# A nanobody against a chlamydial cytidylyltransferase

## The starting design and how it sat

Our starting design was a nanobody of 126 residues, with all three of its CDR loops set against 2-C-methyl-D-erythritol 4-phosphate cytidylyltransferase from Chlamydiia. The structures and binding effects described here were all computed, and it would take experiments to confirm them.

The target: MKIISLILLAGGKGTRMGSEIPKVFLSLKKRAIILHSFELFSSMKEIDEIVVVCPKSYHSYFPSGTRFANPGKERQDSVENGFKKTTGDIILIHDGARPFITKEDVLKLLHEGIPTGAATLGSPIKNTIKQVDQNSLVEKTLDRSLLYEMYTPQLLKRELLEKGLAAAKEQKLTDDVALAELIGHPVKIVTGSSHNIKITHPIDLKLAEIL

The starting nanobody: QVQLQESGGGLVQAGGSLRLSCAASGSISGFWIAGWYRQAPGKEREFVAGIFWGGSTDYADSVKGRFTISRDNAKNTVYLQMNSLKPEDTAVYYCAVIQDFRVGLDFSDEEDYDYWGQGTQVTVSS

A model of the two together, with the target as the first chain:
Amino acid sequence: MKIISLILLAGGKGTRMGSEIPKVFLSLKKRAIILHSFELFSSMKEIDEIVVVCPKSYHSYFPSGTRFANPGKERQDSVENGFKKTTGDIILIHDGARPFITKEDVLKLLHEGIPTGAATLGSPIKNTIKQVDQNSLVEKTLDRSLLYEMYTPQLLKRELLEKGLAAAKEQKLTDDVALAELIGHPVKIVTGSSHNIKITHPIDLKLAEIL
Amino acid sequence: QVQLQESGGGLVQAGGSLRLSCAASGSISGFWIAGWYRQAPGKEREFVAGIFWGGSTDYADSVKGRFTISRDNAKNTVYLQMNSLKPEDTAVYYCAVIQDFRVGLDFSDEEDYDYWGQGTQVTVSS
């Protein structure tokens, strides 16, 4: 009944990784980082289409027949470019730098997220978090039982993503479900595995090799 | 048109090893999915192992831990390393490929495969 589209983001070049190419094309366990999640989503019967947002010069990393969109200036421009290539009623947006997403977590996100129209994977904060002033003095300890870190995929109904992108214009948002927040729509957190890390720095890649 | 040629089959004693190869030739720029199937006399053909373009794999429960599928995309070749062979592994082994990317496919759906090899006999004696 519902058509589910994935937007898979390659992201920008891997400056924090010391790389001139997008970090998702660096090798992890003898494969490009992005191919780990690309193949996981491609193997799921629940996913009806995939659009990869990456520069044309890297299209050869993907099998023949893959659908692409050009990256934009900011994350949300890349999301918009990918979105324009989708036909689904439900849009999933995933960071290509998160190779360890599992089918179980994607299914959980779909089950819990589709009824609400806007949802994201996340996990409870493990460390104590302090709010500080401009002098690095502690103002208070935050209640971490109410704090989650956000992962991907993130889920938005087509209508909400469309309205959110229109409302955001030139604003720089920190994640994709913030588009729903911008237009006043509630966002559901779906707890997933904390192993769904984002490869951001060289140490992350070393740790990922043992996961 | 793509042609698949298996090699590496033969007779081996139980506990032994064999390495099968499947070389693709013809008009091919690569394949999205490659798989190995096998058919013992009087039985239906069954999935053994599969591998995606980027290297993700899956195996039938009966061969997990003993068989390893791999691919060399530069040579358009797929391999099956078979260790700790048992008499029940005796079968004709077929390779198969799906050339172009499509979502929602899995390794065990025979009807989705575009091309099949002719098969190579593996016989494991006790």

Numbering runs sequentially along each chain, without an antibody scheme. In CDR1, the binder's W32 lay against target F38, E39 and S42, on a helix, and P63, in a nearby loop. In CDR2, F52 rested on target E39 and S43, while W53 met P63 and hydrogen-bonded to the backbone of Y61. Binder G54 and S56 both hydrogen-bonded to target E39, and S56 also to R31.

From CDR3, F101 sat among target F38, S42, P63 and G65, and V103 leaned on D48 and I50. Backbone-to-backbone hydrogen bonds joined binder F101 to target S64 and binder G104 to target S42.

Each round started from the best design up to that point, which we will call the parent sequence.

## The edges of the site in CDR2 and CDR3

We began with G55→A in CDR2, and the predicted interaction with the target suffered. Glycine and alanine alike only grazed target R31 and E39. Next door, binder G54 gained a backbone hydrogen bond to R31, but binder S56 stopped resting against E39. Glycine allows backbone angles that alanine disfavors, so the loop may have needed that freedom. We kept G55.

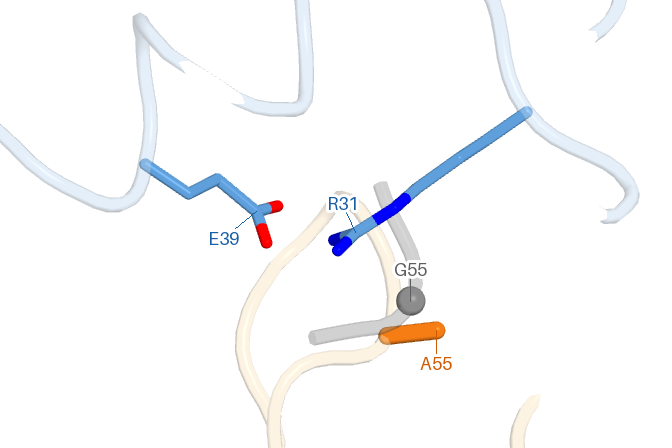
G55→A near target R31 and E39, with the old side chain in gray, the new one in orange and target residues in blue. Only one of the repeated predictions is pictured each time, with dashes for its possible hydrogen bonds; the discussion ignores those that don't recur across predictions.

With D100→Y installed in CDR3, the nanobody was predicted to be a superior binder. The aspartate had hardly reached target S64, whereas the tyrosine lay against it. Elsewhere, binder S29 gained a hydrogen bond to S64, W53 reached target L35, and F101 reached target I50. A broad ring in place of a short, charged side chain may have helped several loops settle. Y100 entered the parent sequence.

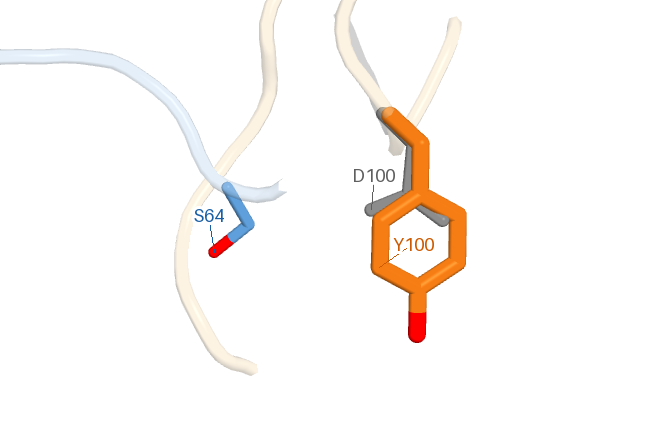
D100→Y beside target S64.

## CDR1, between the target's helix and loop

With W32→F, computed binding came out far weaker than for the parent sequence. Tryptophan had spanned target F38, E39, S42 and P63, and phenylalanine held only P63. Binder F101 also lost its contact with target S42. The smaller ring, though still aromatic, apparently could not bridge the helix and the loop.

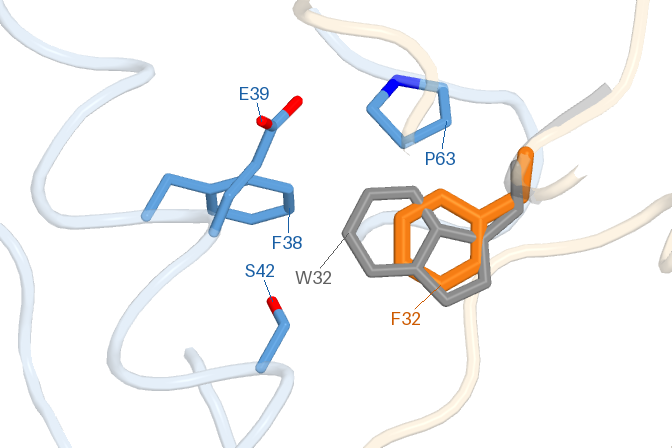
W32→F with target F38, E39, S42 and P63.

The W32→M variant, by prediction, bound the target far worse than the parent sequence. It could not be placed reliably on the target, so we had no new contacts to inspect. Methionine is hydrophobic but slim and flexible, and the two replacements together suggested that this spot needed the wide, rigid face of tryptophan. W32 stayed.

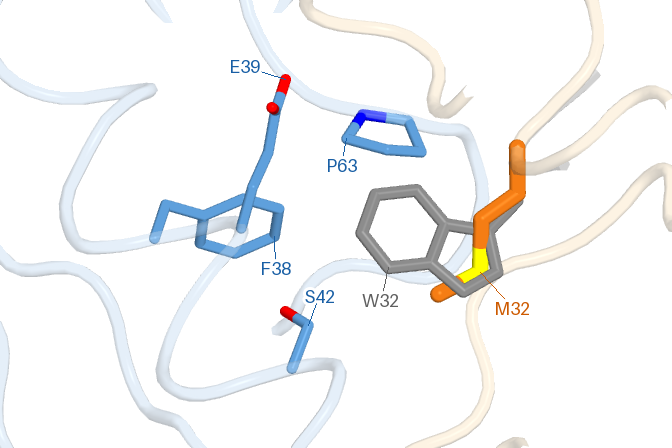
W32→M with target F38, E39, S42 and P63.

## CDR3 around target S42

The next round combined G104→L and L105→A, and modelled binding moved sharply downward. In the parent sequence, G104 had made its backbone hydrogen bond with target S42, while L105 only brushed S42 and S43. The variant yielded no trustworthy bound arrangement. A leucine may have crowded the close approach that glycine allowed, but we could not assign the loss to either replacement alone. Neither was kept.

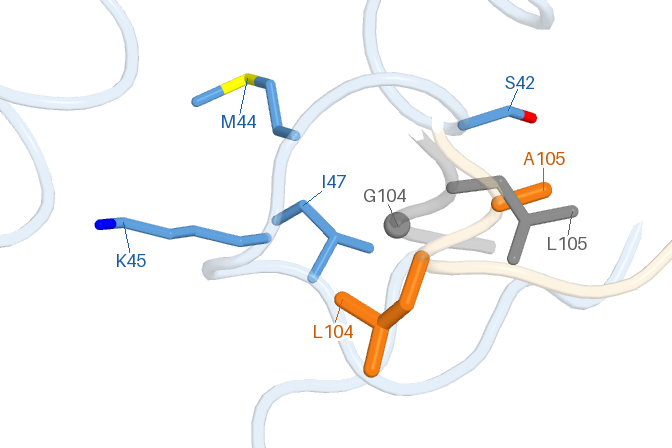
G104→L and L105→A with target S42, M44, K45 and I47.

When F101→Y was set against the parent sequence, the predicted advantage went to the parent. Phenylalanine had nestled among target F38, S42, I50, P63, G65 and T66. Tyrosine made a hydrogen bond to S42 but stayed packed against only F38, P63 and T66, and its backbone bond to S64 was gone.

Although binder V103 picked up target I47, binder S29 and Y100 lost their holds on target S64, and W53 lost its bond to target Y61. The added hydroxyl seemed to fit poorly in this largely nonpolar spot, and we kept F101.

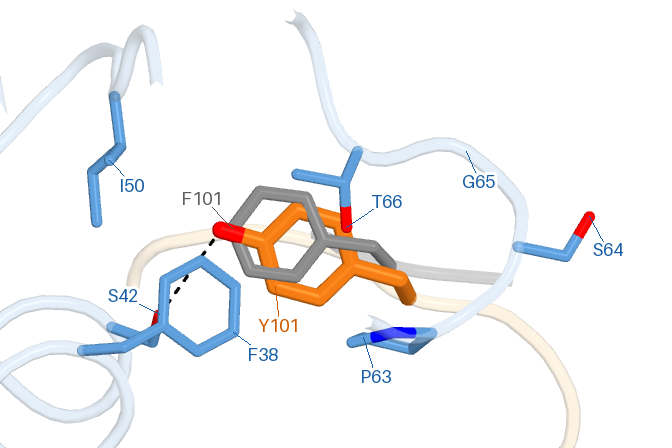
F101→Y among target F38, S42, I50, P63, S64, G65 and T66.

## CDR2 along the helix, and the edge of CDR1

F52→Y and S56→R came together, and the predicted interaction benefited. Y52 covered target E39 and S43 just as phenylalanine had. R56 gave up serine's side-chain hydrogen bonds to target R31 and E39, kept the backbone bond to E39, and lay along both E39 and L40. Binder G54 gained a backbone hydrogen bond to target R31.

The arginine also brought its positive charge near the target's K103, so any repulsion was apparently outweighed, perhaps by the longer side chain's packing. This round could not divide the credit, and both replacements were carried forward.

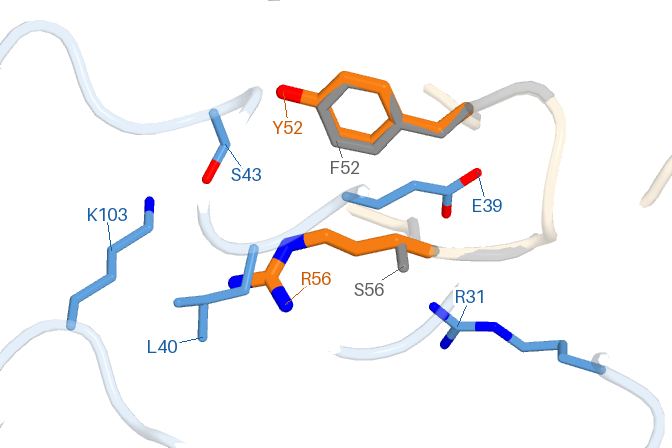
F52→Y and S56→R with target R31, E39, L40, S43 and K103.

With S29→R in CDR1, the nanobody was expected to be a roughly equivalent binder. In this parent sequence, serine made only glancing contact with target S64, and arginine did no more. The added length and charge seemed to find no partner, so S29 remained.

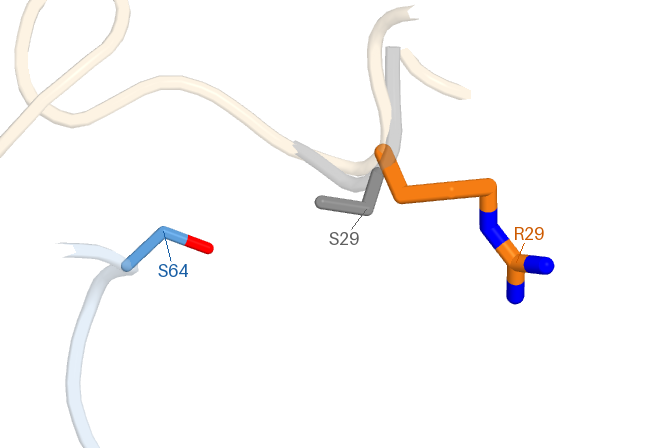
S29→R near target S64.

## CDR3 across the target's strand and loops

With V103→K in the binder, predicted binding came out much weaker than for the parent sequence. Valine had touched both target D48 and I50. Lysine kept only D48, and binder F101 slipped away from target S42. You might have expected lysine to pair with that aspartate, but no salt bridge appeared. Compact, nonpolar contact with I50 probably mattered more than the opposite charge, and we kept valine.

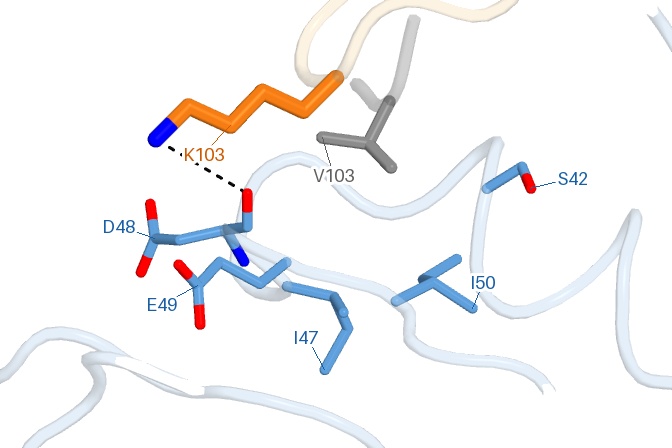
V103→K with target S42, I47, D48, E49 and I50.

The L105→F variant was predicted to bind the target better. Leucine had skimmed target S42 and S43, and phenylalanine skimmed only S42. Around that serine, binder V103 gained a contact, F101 lost one, and G104 lost its backbone hydrogen bond. These contacts did not explain the gain, though they suggested that the G104 bond was dispensable. F105 joined the parent sequence.

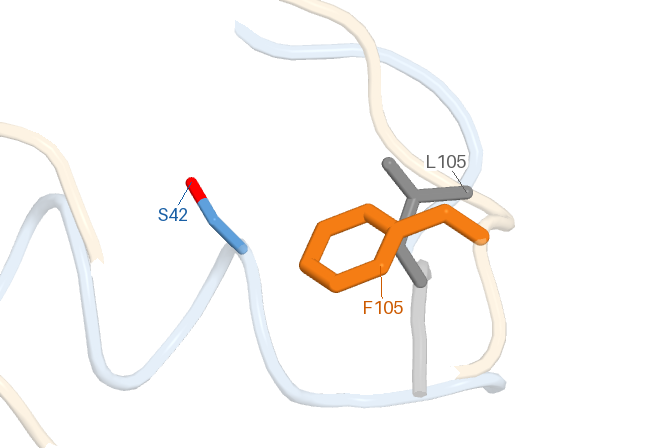
L105→F near target S42.

After Y100→N, modelled binding moved downward relative to the parent sequence. Asparagine still lay against target S64 and even added a hydrogen bond to it. An exposed hydrogen bond competes with water, and this one may have been worth less than the ring it replaced. The replacement was dropped.

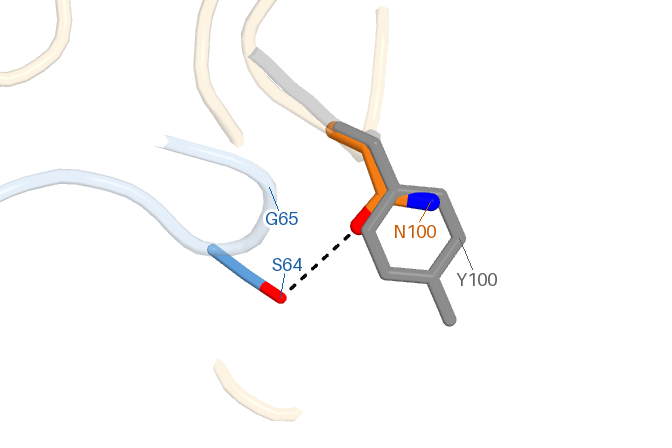
Y100→N with target S64 and G65.

Between Y100→I and the parent sequence, the computed advantage lay with the parent. Isoleucine met target S64 as tyrosine had, so the contacts alone gave no reason. A hydrophobic side chain was apparently not enough, and the flat shape or reach of tyrosine may have counted. Y100 stayed.

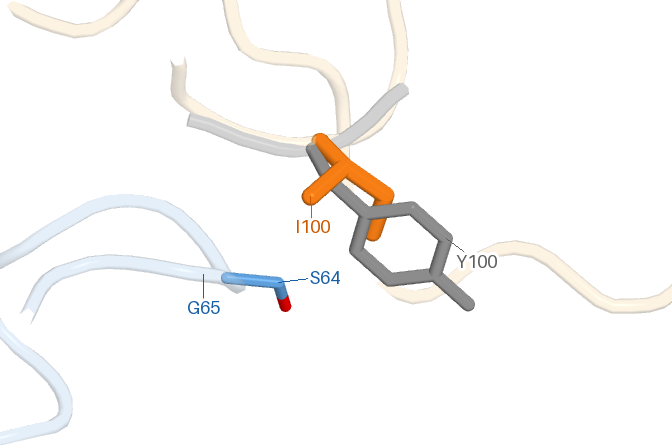
Y100→I with target S64 and G65.

F101→Y then returned, now alongside Y52, R56 and F105, and the predicted interaction suffered. This time tyrosine kept the backbone bond to target S64, and it both touched and hydrogen-bonded to S42. But it lost target I50, and binder V103 lost S42. In both backgrounds, then, tyrosine gained a polar bond while giving up I50, which hinted that the nonpolar contact was worth more. We retained phenylalanine.

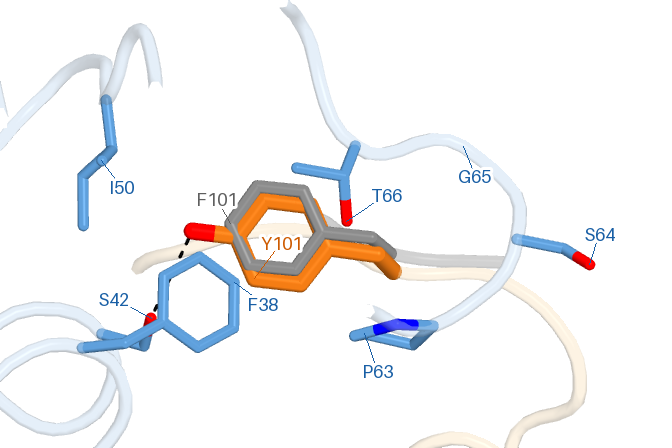
F101→Y with target F38, S42, I50 and the loop from P63 to T66.

With Y100→L installed, the nanobody was predicted to be a far inferior binder. Where tyrosine had rested on target S64, we now had no dependable placement of the binder to examine. That left unexplained why leucine cost so much, but the result fitted a preference for the aromatic ring. Tyrosine was kept.

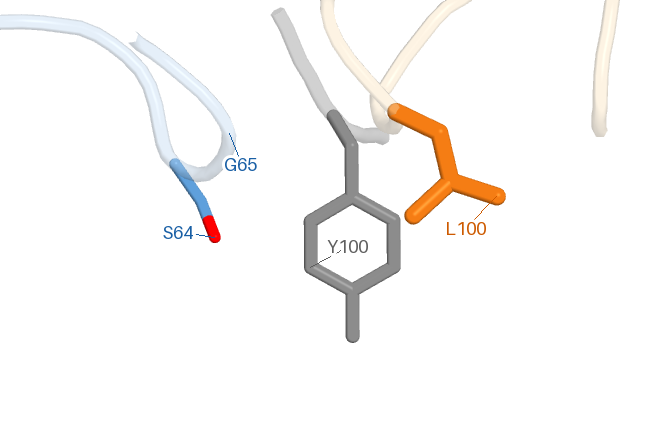
Y100→L with target S64 and G65.

## CDR2 and the flank of CDR3

With R56→M, computed binding came out weaker than for the parent sequence. Methionine preserved the backbone bond to target E39 and the packing along E39 and L40, and it removed the like charge near target K103. On contacts alone, that looked harmless. One possible reading was that arginine's attraction to the acidic E39 outweighed its repulsion from the lysine. R56 remained.

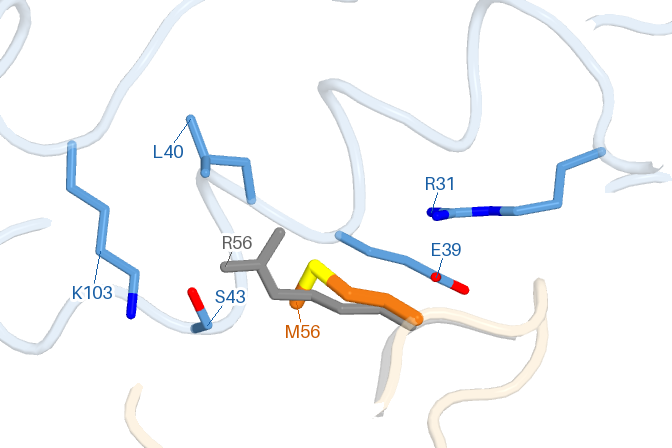
R56→M with target R31, E39, L40, S43 and K103.

The F107→L variant, according to the prediction, bound the target better. Neither side chain at this CDR3 position made lasting contact with the target, and the one new contact was between binder R56 and target S43. The effect may have been indirect, through the way CDR3 folded against the nanobody, but the contacts did not settle that. L107 was carried forward.

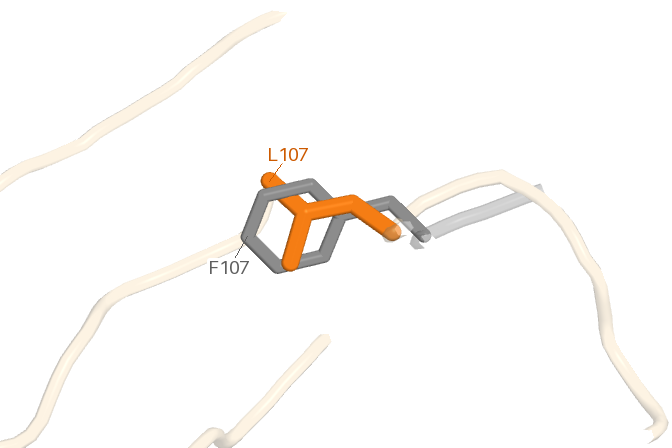
F107→L, with no target residue close enough to be drawn.

After W53→M in CDR2, modelled binding moved steeply downward from the parent sequence. Tryptophan had covered target L35, F62 and P63 and hydrogen-bonded to the backbone of Y61. Methionine, which has no side-chain donor, kept only F62 and P63.

Binder G104 regained its backbone bond with target S42, but G54 lost its bond to target R31, R56 lost target S43, and V103 lost target S42. Tryptophan's broad surface and ring NH had probably helped to seat the whole binder, and we kept W53.

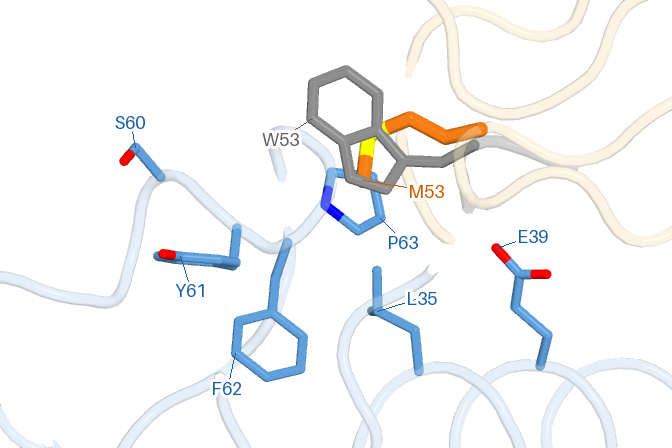
W53→M with target L35, E39, S60, Y61, F62 and P63.

## The interface as a whole

The best design overall carried F52→Y, S56→R, D100→Y, L105→F and F107→L. It was predicted to bind far better than the starting nanobody, and its interface was modelled with confidence.

Its sequence: QVQLQESGGGLVQAGGSLRLSCAASGSISGFWIAGWYRQAPGKEREFVAGIYWGGRTDYADSVKGRFTISRDNAKNTVYLQMNSLKPEDTAVYYCAVIQYFRVGFDLSDEEDYDYWGQGTQVTVSS

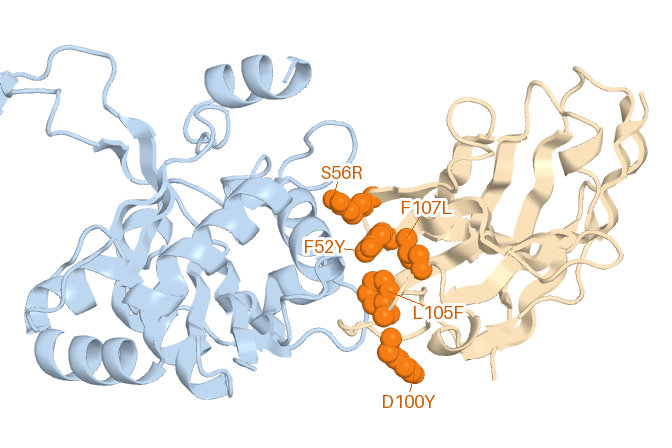
The whole final complex, with the target in pale blue, the binder in pale orange and the side chains that differ from the start as orange spheres.

So what did this target want from a binder? The predictions favored large aromatic side chains gathered around target P63. That meant tryptophan at binder position 32 to bridge to the helix, tryptophan at 53 to cover target L35 and F62 and bond to Y61, and phenylalanine at 101 to reach target F38 and I50. Beside these, they favored tyrosine at 100 against target S64 and a compact, nonpolar valine at 103 against target I50.

Along the helix at target E39, they favored binder Y52 and R56, introduced as a pair, with glycine kept at 55 and backbone hydrogen bonds from 54 and 56. Phenylalanine at 105 and leucine at 107 also helped, with little or no direct contact.

The predictions argued against shrinking either tryptophan, giving up the ring at 100, placing lysine at 103 or methionine at 56, and combining leucine at 104 with alanine at 105. They also argued against trading a well-fitted ring for an extra hydrogen bond: asparagine at 100 and tyrosine at 101 each made one, and each lowered predicted binding.